User: An aspartate sits beside a pair of valines on a helical face of the terminase small subunit from Phifelvirus FL3. How does this antibody Fv meet that face?

Target: MAEIISDGEMATSYSRFAFGDKVLIESTNSQISNIKQVHQTKNENLIKYNDFAQRVMYSSNKLLLYFTDEEKYSRLINLINQLQVSLVEISDYSRINIEPFKEKEYYENIVQTEHELSEKISNILVDLRKETTVYLQGKWKIIDSVK

Starting Fv: VH: QVQLQESGAELVRPGASVKLSCKASGYDFTLFPMNWVKQRPGQGLEWIGNIYPLNSIANYNQKFKDKATLTVDKSSNTAYIQLSSPTSEDSAVYYCTRSSSIIIYWGQGTTLTVSA VL: DIQLTQSPALMSASPGEKVTMTCSASSSSRKKYWYQQKPRSSPKPWIYLTFLPASGVPARFSGSGSGTSYSLTISSMEAEDAATYYCQQFGTPYSTFGGGTKLELK

Here is the predicted structure of the unmutated complex.
């Protein structure tokens, strides 16, 4: 679980860097857009995003093999599935071509859309941390009560 | 490549139950909802409903909740729509679409003809 | 339930004219889409997420919107743009389509 959360946080960081404020600032200039630099920054950060997203997919799929009682672990399983879906949604979004010489609102929409996607993942990771803590605390209470 | 392959055209008599299929490939079938869309000849597009393959939870446009039943078979990556008691008003092209918050993929459509 | 009001239902434009059609939604979600459909053909995704043209869509097409209103604009009408255009919006978990705008060449 800790690796899933850590790798997920790294993935959101690289997604934000790929579509961050640099895209907005450089692309909203009404004169010449540095579109080549925008695409290079996007591609470099997306390579790293994909690496961490694949780590999360691998680790979370392995973790799901241990949750054979779907009713007992339903909340945790749902959060993991939401995480996997949200990571794939950023992969789908990353395939857009950022066009030069568009209106300011076009670039603001690109940045805001990424922010919403990465924030969704960040919220899922927070919930995963809380849910894992609840299960660990429950097991500690059981162990203490036996003593 | 994401691909949605729908079943072939169907001709049925009124009242004969019919089940149309949509086979998905090129992605993890359990991660995204499958939607169904109806279009009668010369008319607009209507969203019928969707189904989440992971837990088989379906959501319906209220207009279709007593007409359509959405199911999935996770082992074959196939989604189904079953139409109860078809009438001539059910004659249409039926599309499956895979949605996400970003990109939407469409099947080629299945023509259903309900003839008297 | 999401309600989509698409207008106008029918319009005509001469080659070179600017064309704008509008869809009014009950929600401000960015999950708003446009489709182009020609006779005897299936609908084609045209604009994703209010603003993002699909692959192969000519540069004269653009999408815009704020709040509950969004529009599709053709900067300069061409004969091949004559088609019916549909808007769609996704809510959670429901979706709906607009009634369509038929664009004819004048």

Advisor: All structures here are predicted, and every binding verdict is computed from them rather than measured. Numbering is sequential along each chain.

Heavy-chain CDR-H3 covers that aspartate, target D92, while CDR-H1 rests on target V85 and V88. The light-chain loops reach target I96, N109, I110 and E116. This is our first baseline.

User: Heavy-chain L31 rests on target V85, and heavy-chain R98 forms a salt bridge with target D92. Is L31D/R98S an upgrade or a downgrade?

Advisor: A predicted downgrade, with no reliable pose. Putting a charge beside valine or removing the bridge could each be responsible.

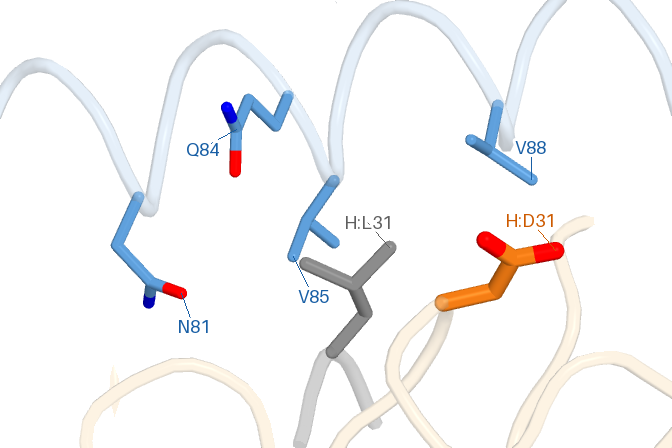
Heavy-chain L31D, old side chain gray and new orange, with target V85 and V88 in blue. Dashes in these pictures mark polar contacts in a single prediction; the text counts only contacts that most of the models share.

User: Heavy-chain L31 and I103 touch target V85 and D92 respectively. Light-chain R30 pairs with target E116, and light-chain F51 lies against target N109 and I110. Does heavy-chain L31F/I103L with light-chain R30L/F51L cost us anything?

Advisor: Yes, much predicted binding is lost, and the pose is uncertain. Leucine cannot replace arginine's salt bridge, though any of these changes could contribute.

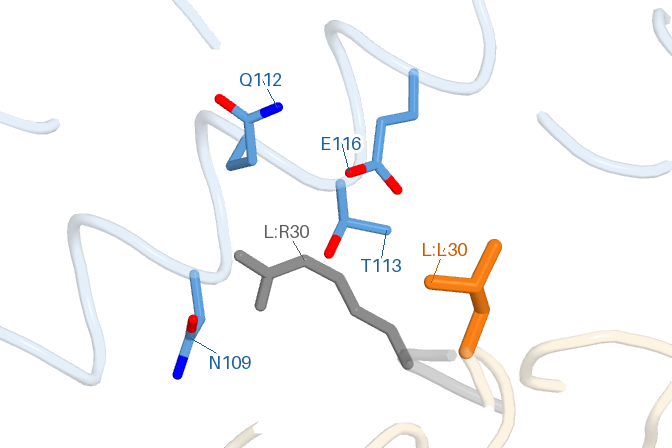
Light-chain R30L near target Q112 and E116, with the variant overlaid on the earlier pose.

User: Light-chain L49 grazes target T113. Rate L49W as a modification.

Advisor: Most likely harmful, by prediction. No dependable pose emerges, so it is only a guess that tryptophan is too bulky for this CDR-L2 position.

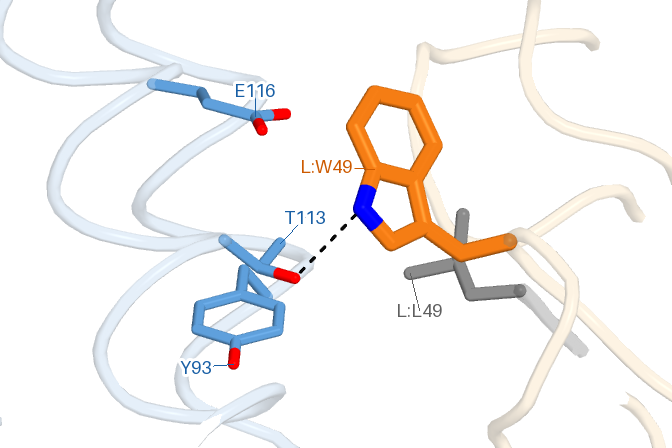
Light-chain L49W with target Y93, T113 and E116.

User: Heavy-chain F32 sits on target V88, and light-chain R30 bridges to target E116. Rate F32E/R30N: helps, hurts, or neutral?

Advisor: It hurts predicted binding and leaves the pose unresolved. Glutamate probably suits valine poorly, and asparagine lacks arginine's charge.

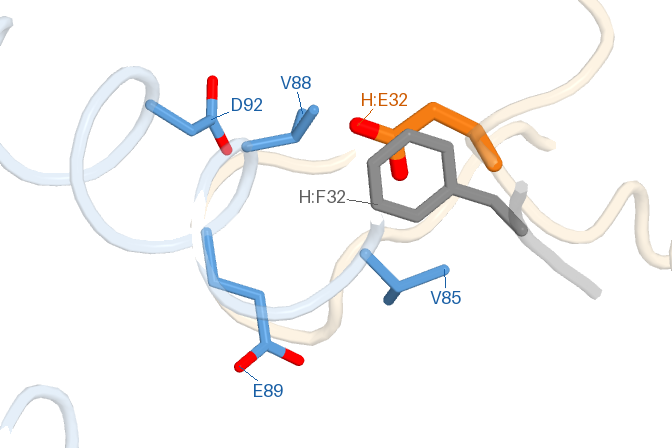
Heavy-chain F32E with target V88, E89 and D92.

User: Heavy-chain F32, L54 and I103 contact target V88, N81 and D92 respectively, while heavy-chain A58 has no lasting contact. Is the F32Y/L54I/A58T/I103E variant stronger or weaker than the baseline?

Advisor: Far stronger in prediction, and it becomes the baseline. Heavy-chain Y32 keeps target V88 and hydrogen-bonds to target D92. Heavy-chain E103 forms a salt bridge with target R95, despite lying near the like-charged D92. Heavy-chain I54 still meets target N81, and heavy-chain T58 stays uninvolved.

The pose shifts: heavy-chain L31 moves to target V88, heavy-chain Y52 takes over target V85, and heavy-chain R98 loses its bridge. The new polar pairings plausibly drive the gain, but no change is isolated.

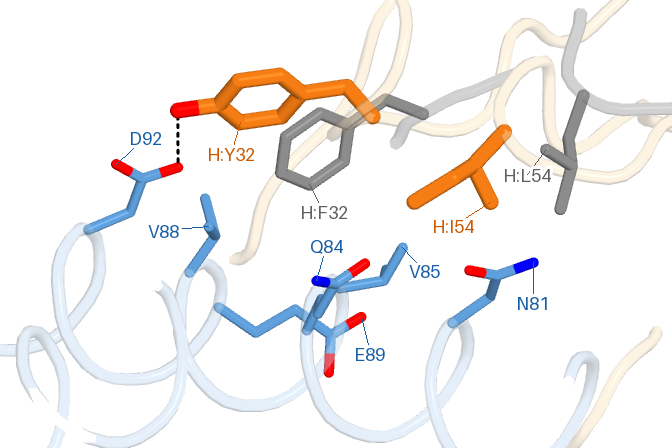
Heavy-chain F32Y/L54I with target N81, V88 and D92.

User: Light-chain L52 now leans on target Y106. Is L52H an upgrade or a downgrade?

Advisor: A predicted upgrade, carried forward as the baseline. Histidine contacts target I96, Y106 and I110, suggesting that its flat ring fits this largely hydrophobic patch better than branched leucine. Elsewhere, heavy-chain L31 gains target Q84, and heavy-chain I54 gains target V85.

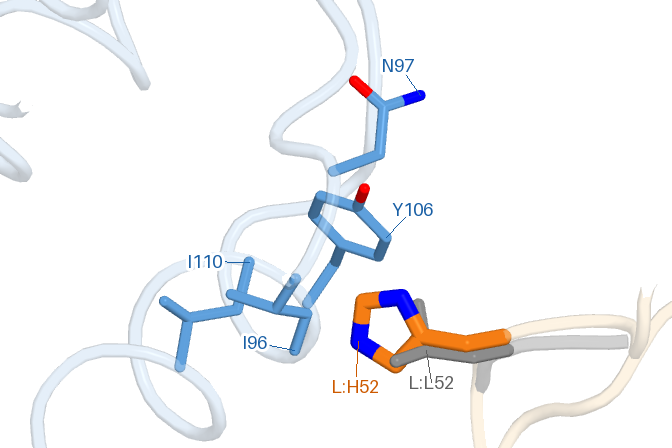
Light-chain L52H with target I96, Y106 and I110.

User: Heavy-chain L31 contacts target M57, Q84 and V88; heavy-chain I54 covers target N81 and V85; heavy-chain R98 skims target D92; and light-chain R30 meets target Q112 and E116. Does heavy-chain L31Y/I54T/R98S with light-chain R30Y cost anything?

Advisor: Yes, predicted binding falls sharply. Heavy-chain Y31 keeps only target M57, heavy-chain T54 hardly reaches target N81, and heavy-chain S98 disengages. Light-chain Y30 hydrogen-bonds to target E89 and touches target T113 and L117, which probably cannot repay the lost salt bridge and thinner packing.

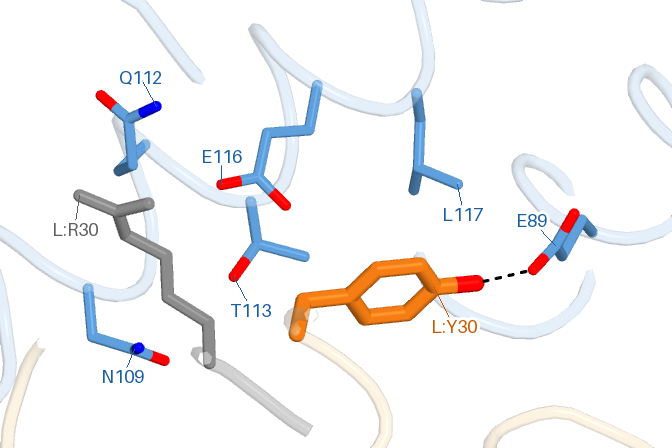
Light-chain R30Y with target E89, T113, E116 and L117.

User: Heavy-chain Y32 engages target V88 and D92, while heavy-chain I104 has no stable partner. Light-chain F51 covers target E105, Y106 and N109, beside light-chain H52 on its hydrophobic patch. Rate heavy-chain Y32F/I104R with light-chain F51S/H52N.

Advisor: Most likely very harmful, as modelled. The pose moves, heavy-chain F32 lacks the hydrogen bond, and light-chain N52 only brushes target Y106. Neither heavy-chain R104 nor light-chain S51 holds a contact. Removing the hydroxyl and both light-chain rings probably loosens both chains.

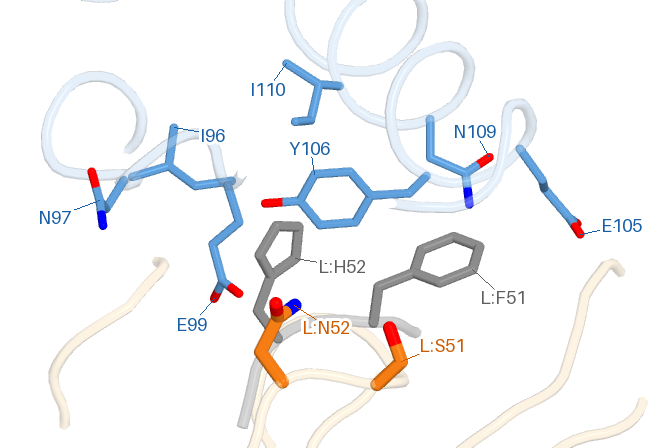
Light-chain F51S/H52N with target I96, Y106, N109 and I110.

User: Heavy-chain L31 lies against target M57, Q84 and V88, and light-chain F51 against target E105, Y106 and N109. Does L31M/F51S help, hurt, or do neither?

Advisor: It hurts badly in the predictions. Methionine merely skims target V88 and S91, and serine loses the ring's contacts. In a shifted pose, heavy-chain Y32 hydrogen-bonds to target R95 instead of D92. Light-chain F51S is again suspect, though not tested alone.

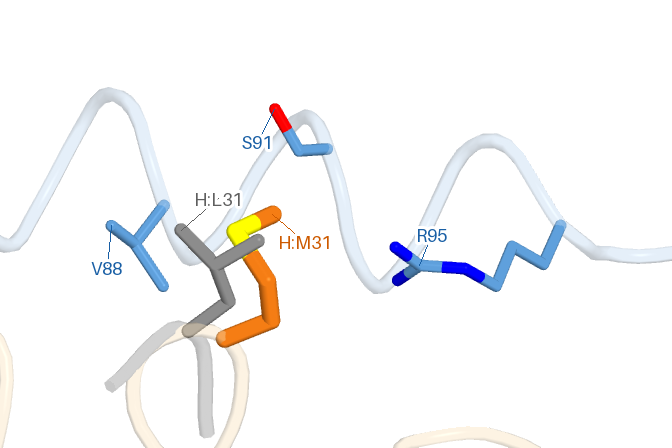
Heavy-chain L31M near target V88, S91 and R95, with the old binder overlaid on the new pose.

User: Heavy-chain Y32 bonds to target D92, heavy-chain Y52 and I54 share target V85, and light-chain T50 grazes target N109. Is heavy-chain Y32R/Y52P/I54V with light-chain T50V stronger or weaker?

Advisor: Neither; it is predicted about on par, so the baseline stays. Heavy-chain R32 retains target V88 and forms a salt bridge with target D92. Heavy-chain P52 loses contact, heavy-chain V54 keeps only target N81, and light-chain V50 remains marginal. The bridge may offset the lost packing.

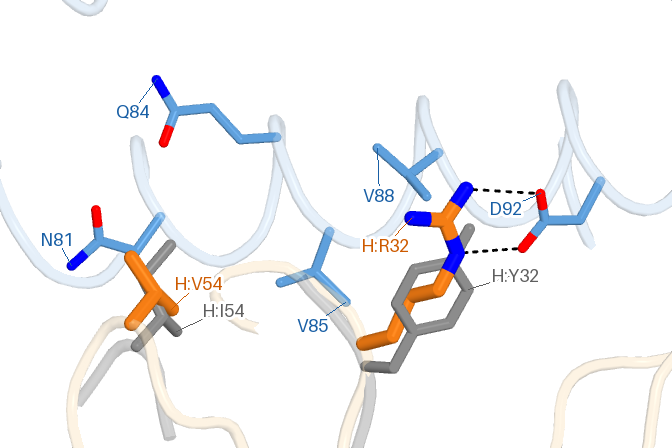
Heavy-chain Y32R/I54V with target N81, V85, V88 and D92.

User: Heavy-chain Y32 spans target V88 and D92. Is Y32P alone an upgrade or a downgrade?

Advisor: A large predicted downgrade. Proline holds neither residue, and neighbouring packing against target M57 and V85 disappears. It cannot donate a hydrogen bond and may also distort CDR-H1.

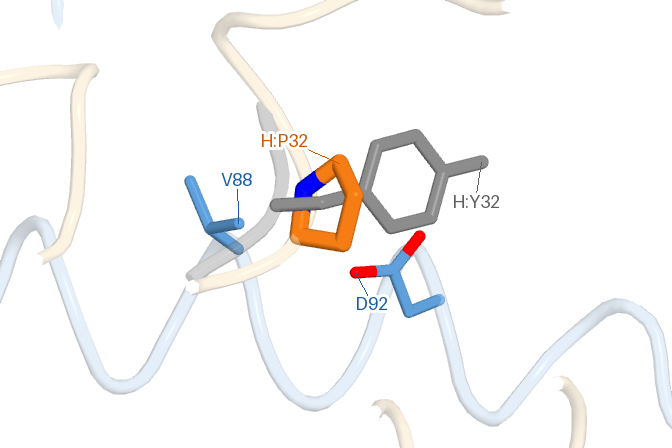
Heavy-chain Y32P near target V88 and D92, with the old binder overlaid on the new pose.

User: Heavy-chain Y32 and I54 cover target N81, V85, V88 and D92 between them. Light-chain R30 pairs with target E116, and light-chain F51 meets target E105, Y106 and N109. Does heavy-chain Y32N/I54S with light-chain R30H/F51Y cost anything?

Advisor: Yes, predicted binding is lost. Heavy-chain N32 scarcely reaches its partners, and heavy-chain S54 keeps only target N81. Light-chain H30 trades the salt bridge for a hydrogen bond, and light-chain Y51 drops target E105. Shorter reach probably matters, even though heavy-chain R98 regains its bridge to target D92.

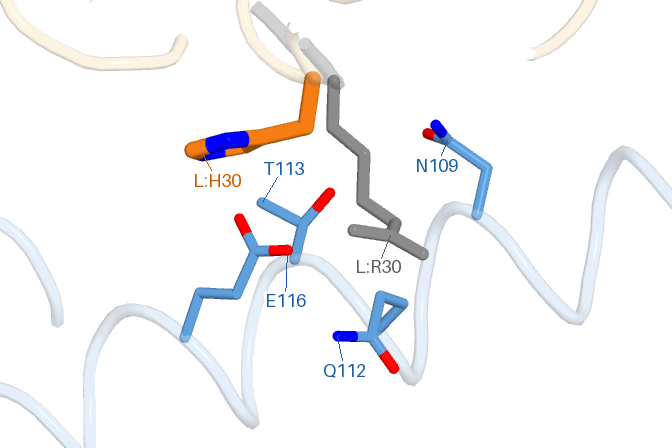
Light-chain R30H with target Q112, T113 and E116.

User: Heavy-chain L31 touches target M57, Q84 and V88, and heavy-chain I54 touches target N81 and V85. Is L31Y/I54L stronger or weaker than the baseline?

Advisor: Stronger, as computed, and it becomes the baseline. Tyrosine keeps target Q84 and V88 and hydrogen-bonds to target N61, while the restored leucine rests on target N81. Heavy-chain T30 and S100 gain hydrogen bonds to target N81 and D92 respectively. The same tyrosine missed target N61 in an earlier variant, so its value seems to depend on the accompanying changes.

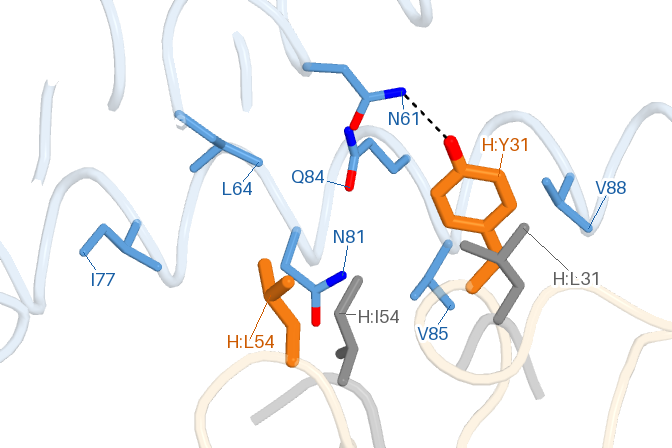
Heavy-chain L31Y/I54L with target N61, N81, Q84 and V88.

User: Heavy-chain I57 brushes target N78, and heavy-chain S101 hydrogen-bonds to the backbone of target E89 and Y93. Light-chain L49 sits on target Y93 and T113, and light-chain F51 on target E105, Y106 and N109. Rate heavy-chain I57Y/S101G with light-chain L49F/F51N.

Advisor: Most likely very harmful to predicted binding. The pose shifts, with heavy-chain Y57 on target I77 and light-chain F49 on target T113 and L117. Heavy-chain G101 bonds only to target E89, light-chain N51 just grazes target N109, and heavy-chain Y31 loses target N61. Losing the serine hydroxyl and the ring at light-chain 51 may outweigh the new packing.

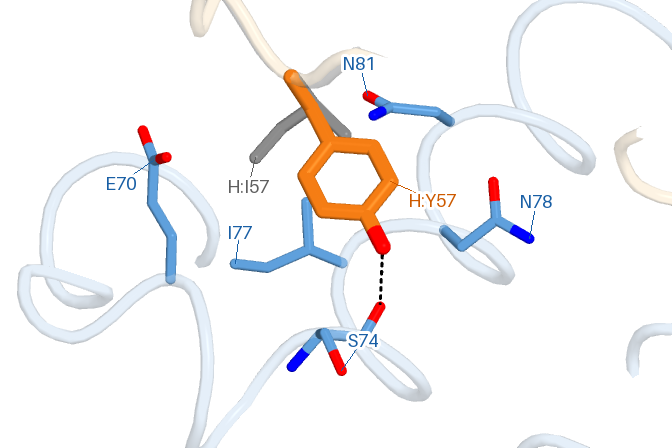
Heavy-chain I57Y near target I77 and N78, with the old binder overlaid on the new pose.

User: Which design comes out best?

Advisor: The one carrying heavy-chain L31Y/F32Y/A58T/I103E and light-chain L52H. It is predicted to bind far better than the start, with a confidently modelled interface.

Final Fv: VH: QVQLQESGAELVRPGASVKLSCKASGYDFTYYPMNWVKQRPGQGLEWIGNIYPLNSITNYNQKFKDKATLTVDKSSNTAYIQLSSPTSEDSAVYYCTRSSSIEIYWGQGTTLTVSA VL: DIQLTQSPALMSASPGEKVTMTCSASSSSRKKYWYQQKPRSSPKPWIYLTFHPASGVPARFSGSGSGTSYSLTISSMEAEDAATYYCQQFGTPYSTFGGGTKLELK

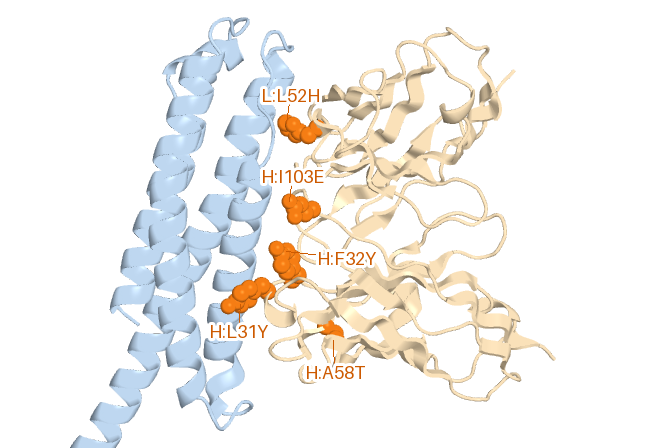
The final complex, target pale blue and binder pale orange, with side chains that differ from the start as orange spheres.

User: What does this target want from a binder?

Advisor: The predictions favor side chains that combine packing with a polar bond. Tyrosine at heavy-chain 32 covers target V88 and bonds to target D92, and arginine may substitute. Tyrosine at heavy-chain 31, alongside leucine at 54, reaches target N61. In CDR-H3, they favor heavy-chain S100 and S101 for hydrogen bonds and I102 for packing.

Around that centre, the favored design matches charges, heavy-chain E103 to target R95 and light-chain R30 to target E116, and sets rings at light-chain 51 and 52 against target Y106.

The predictions argue directly against proline at heavy-chain 32 and tryptophan at light-chain 49. Less certainly, because the changes came in groups, they disfavor acidic residues at heavy-chain 31 and 32, losing the charge at light-chain 30, and small polar replacements for the light-chain rings.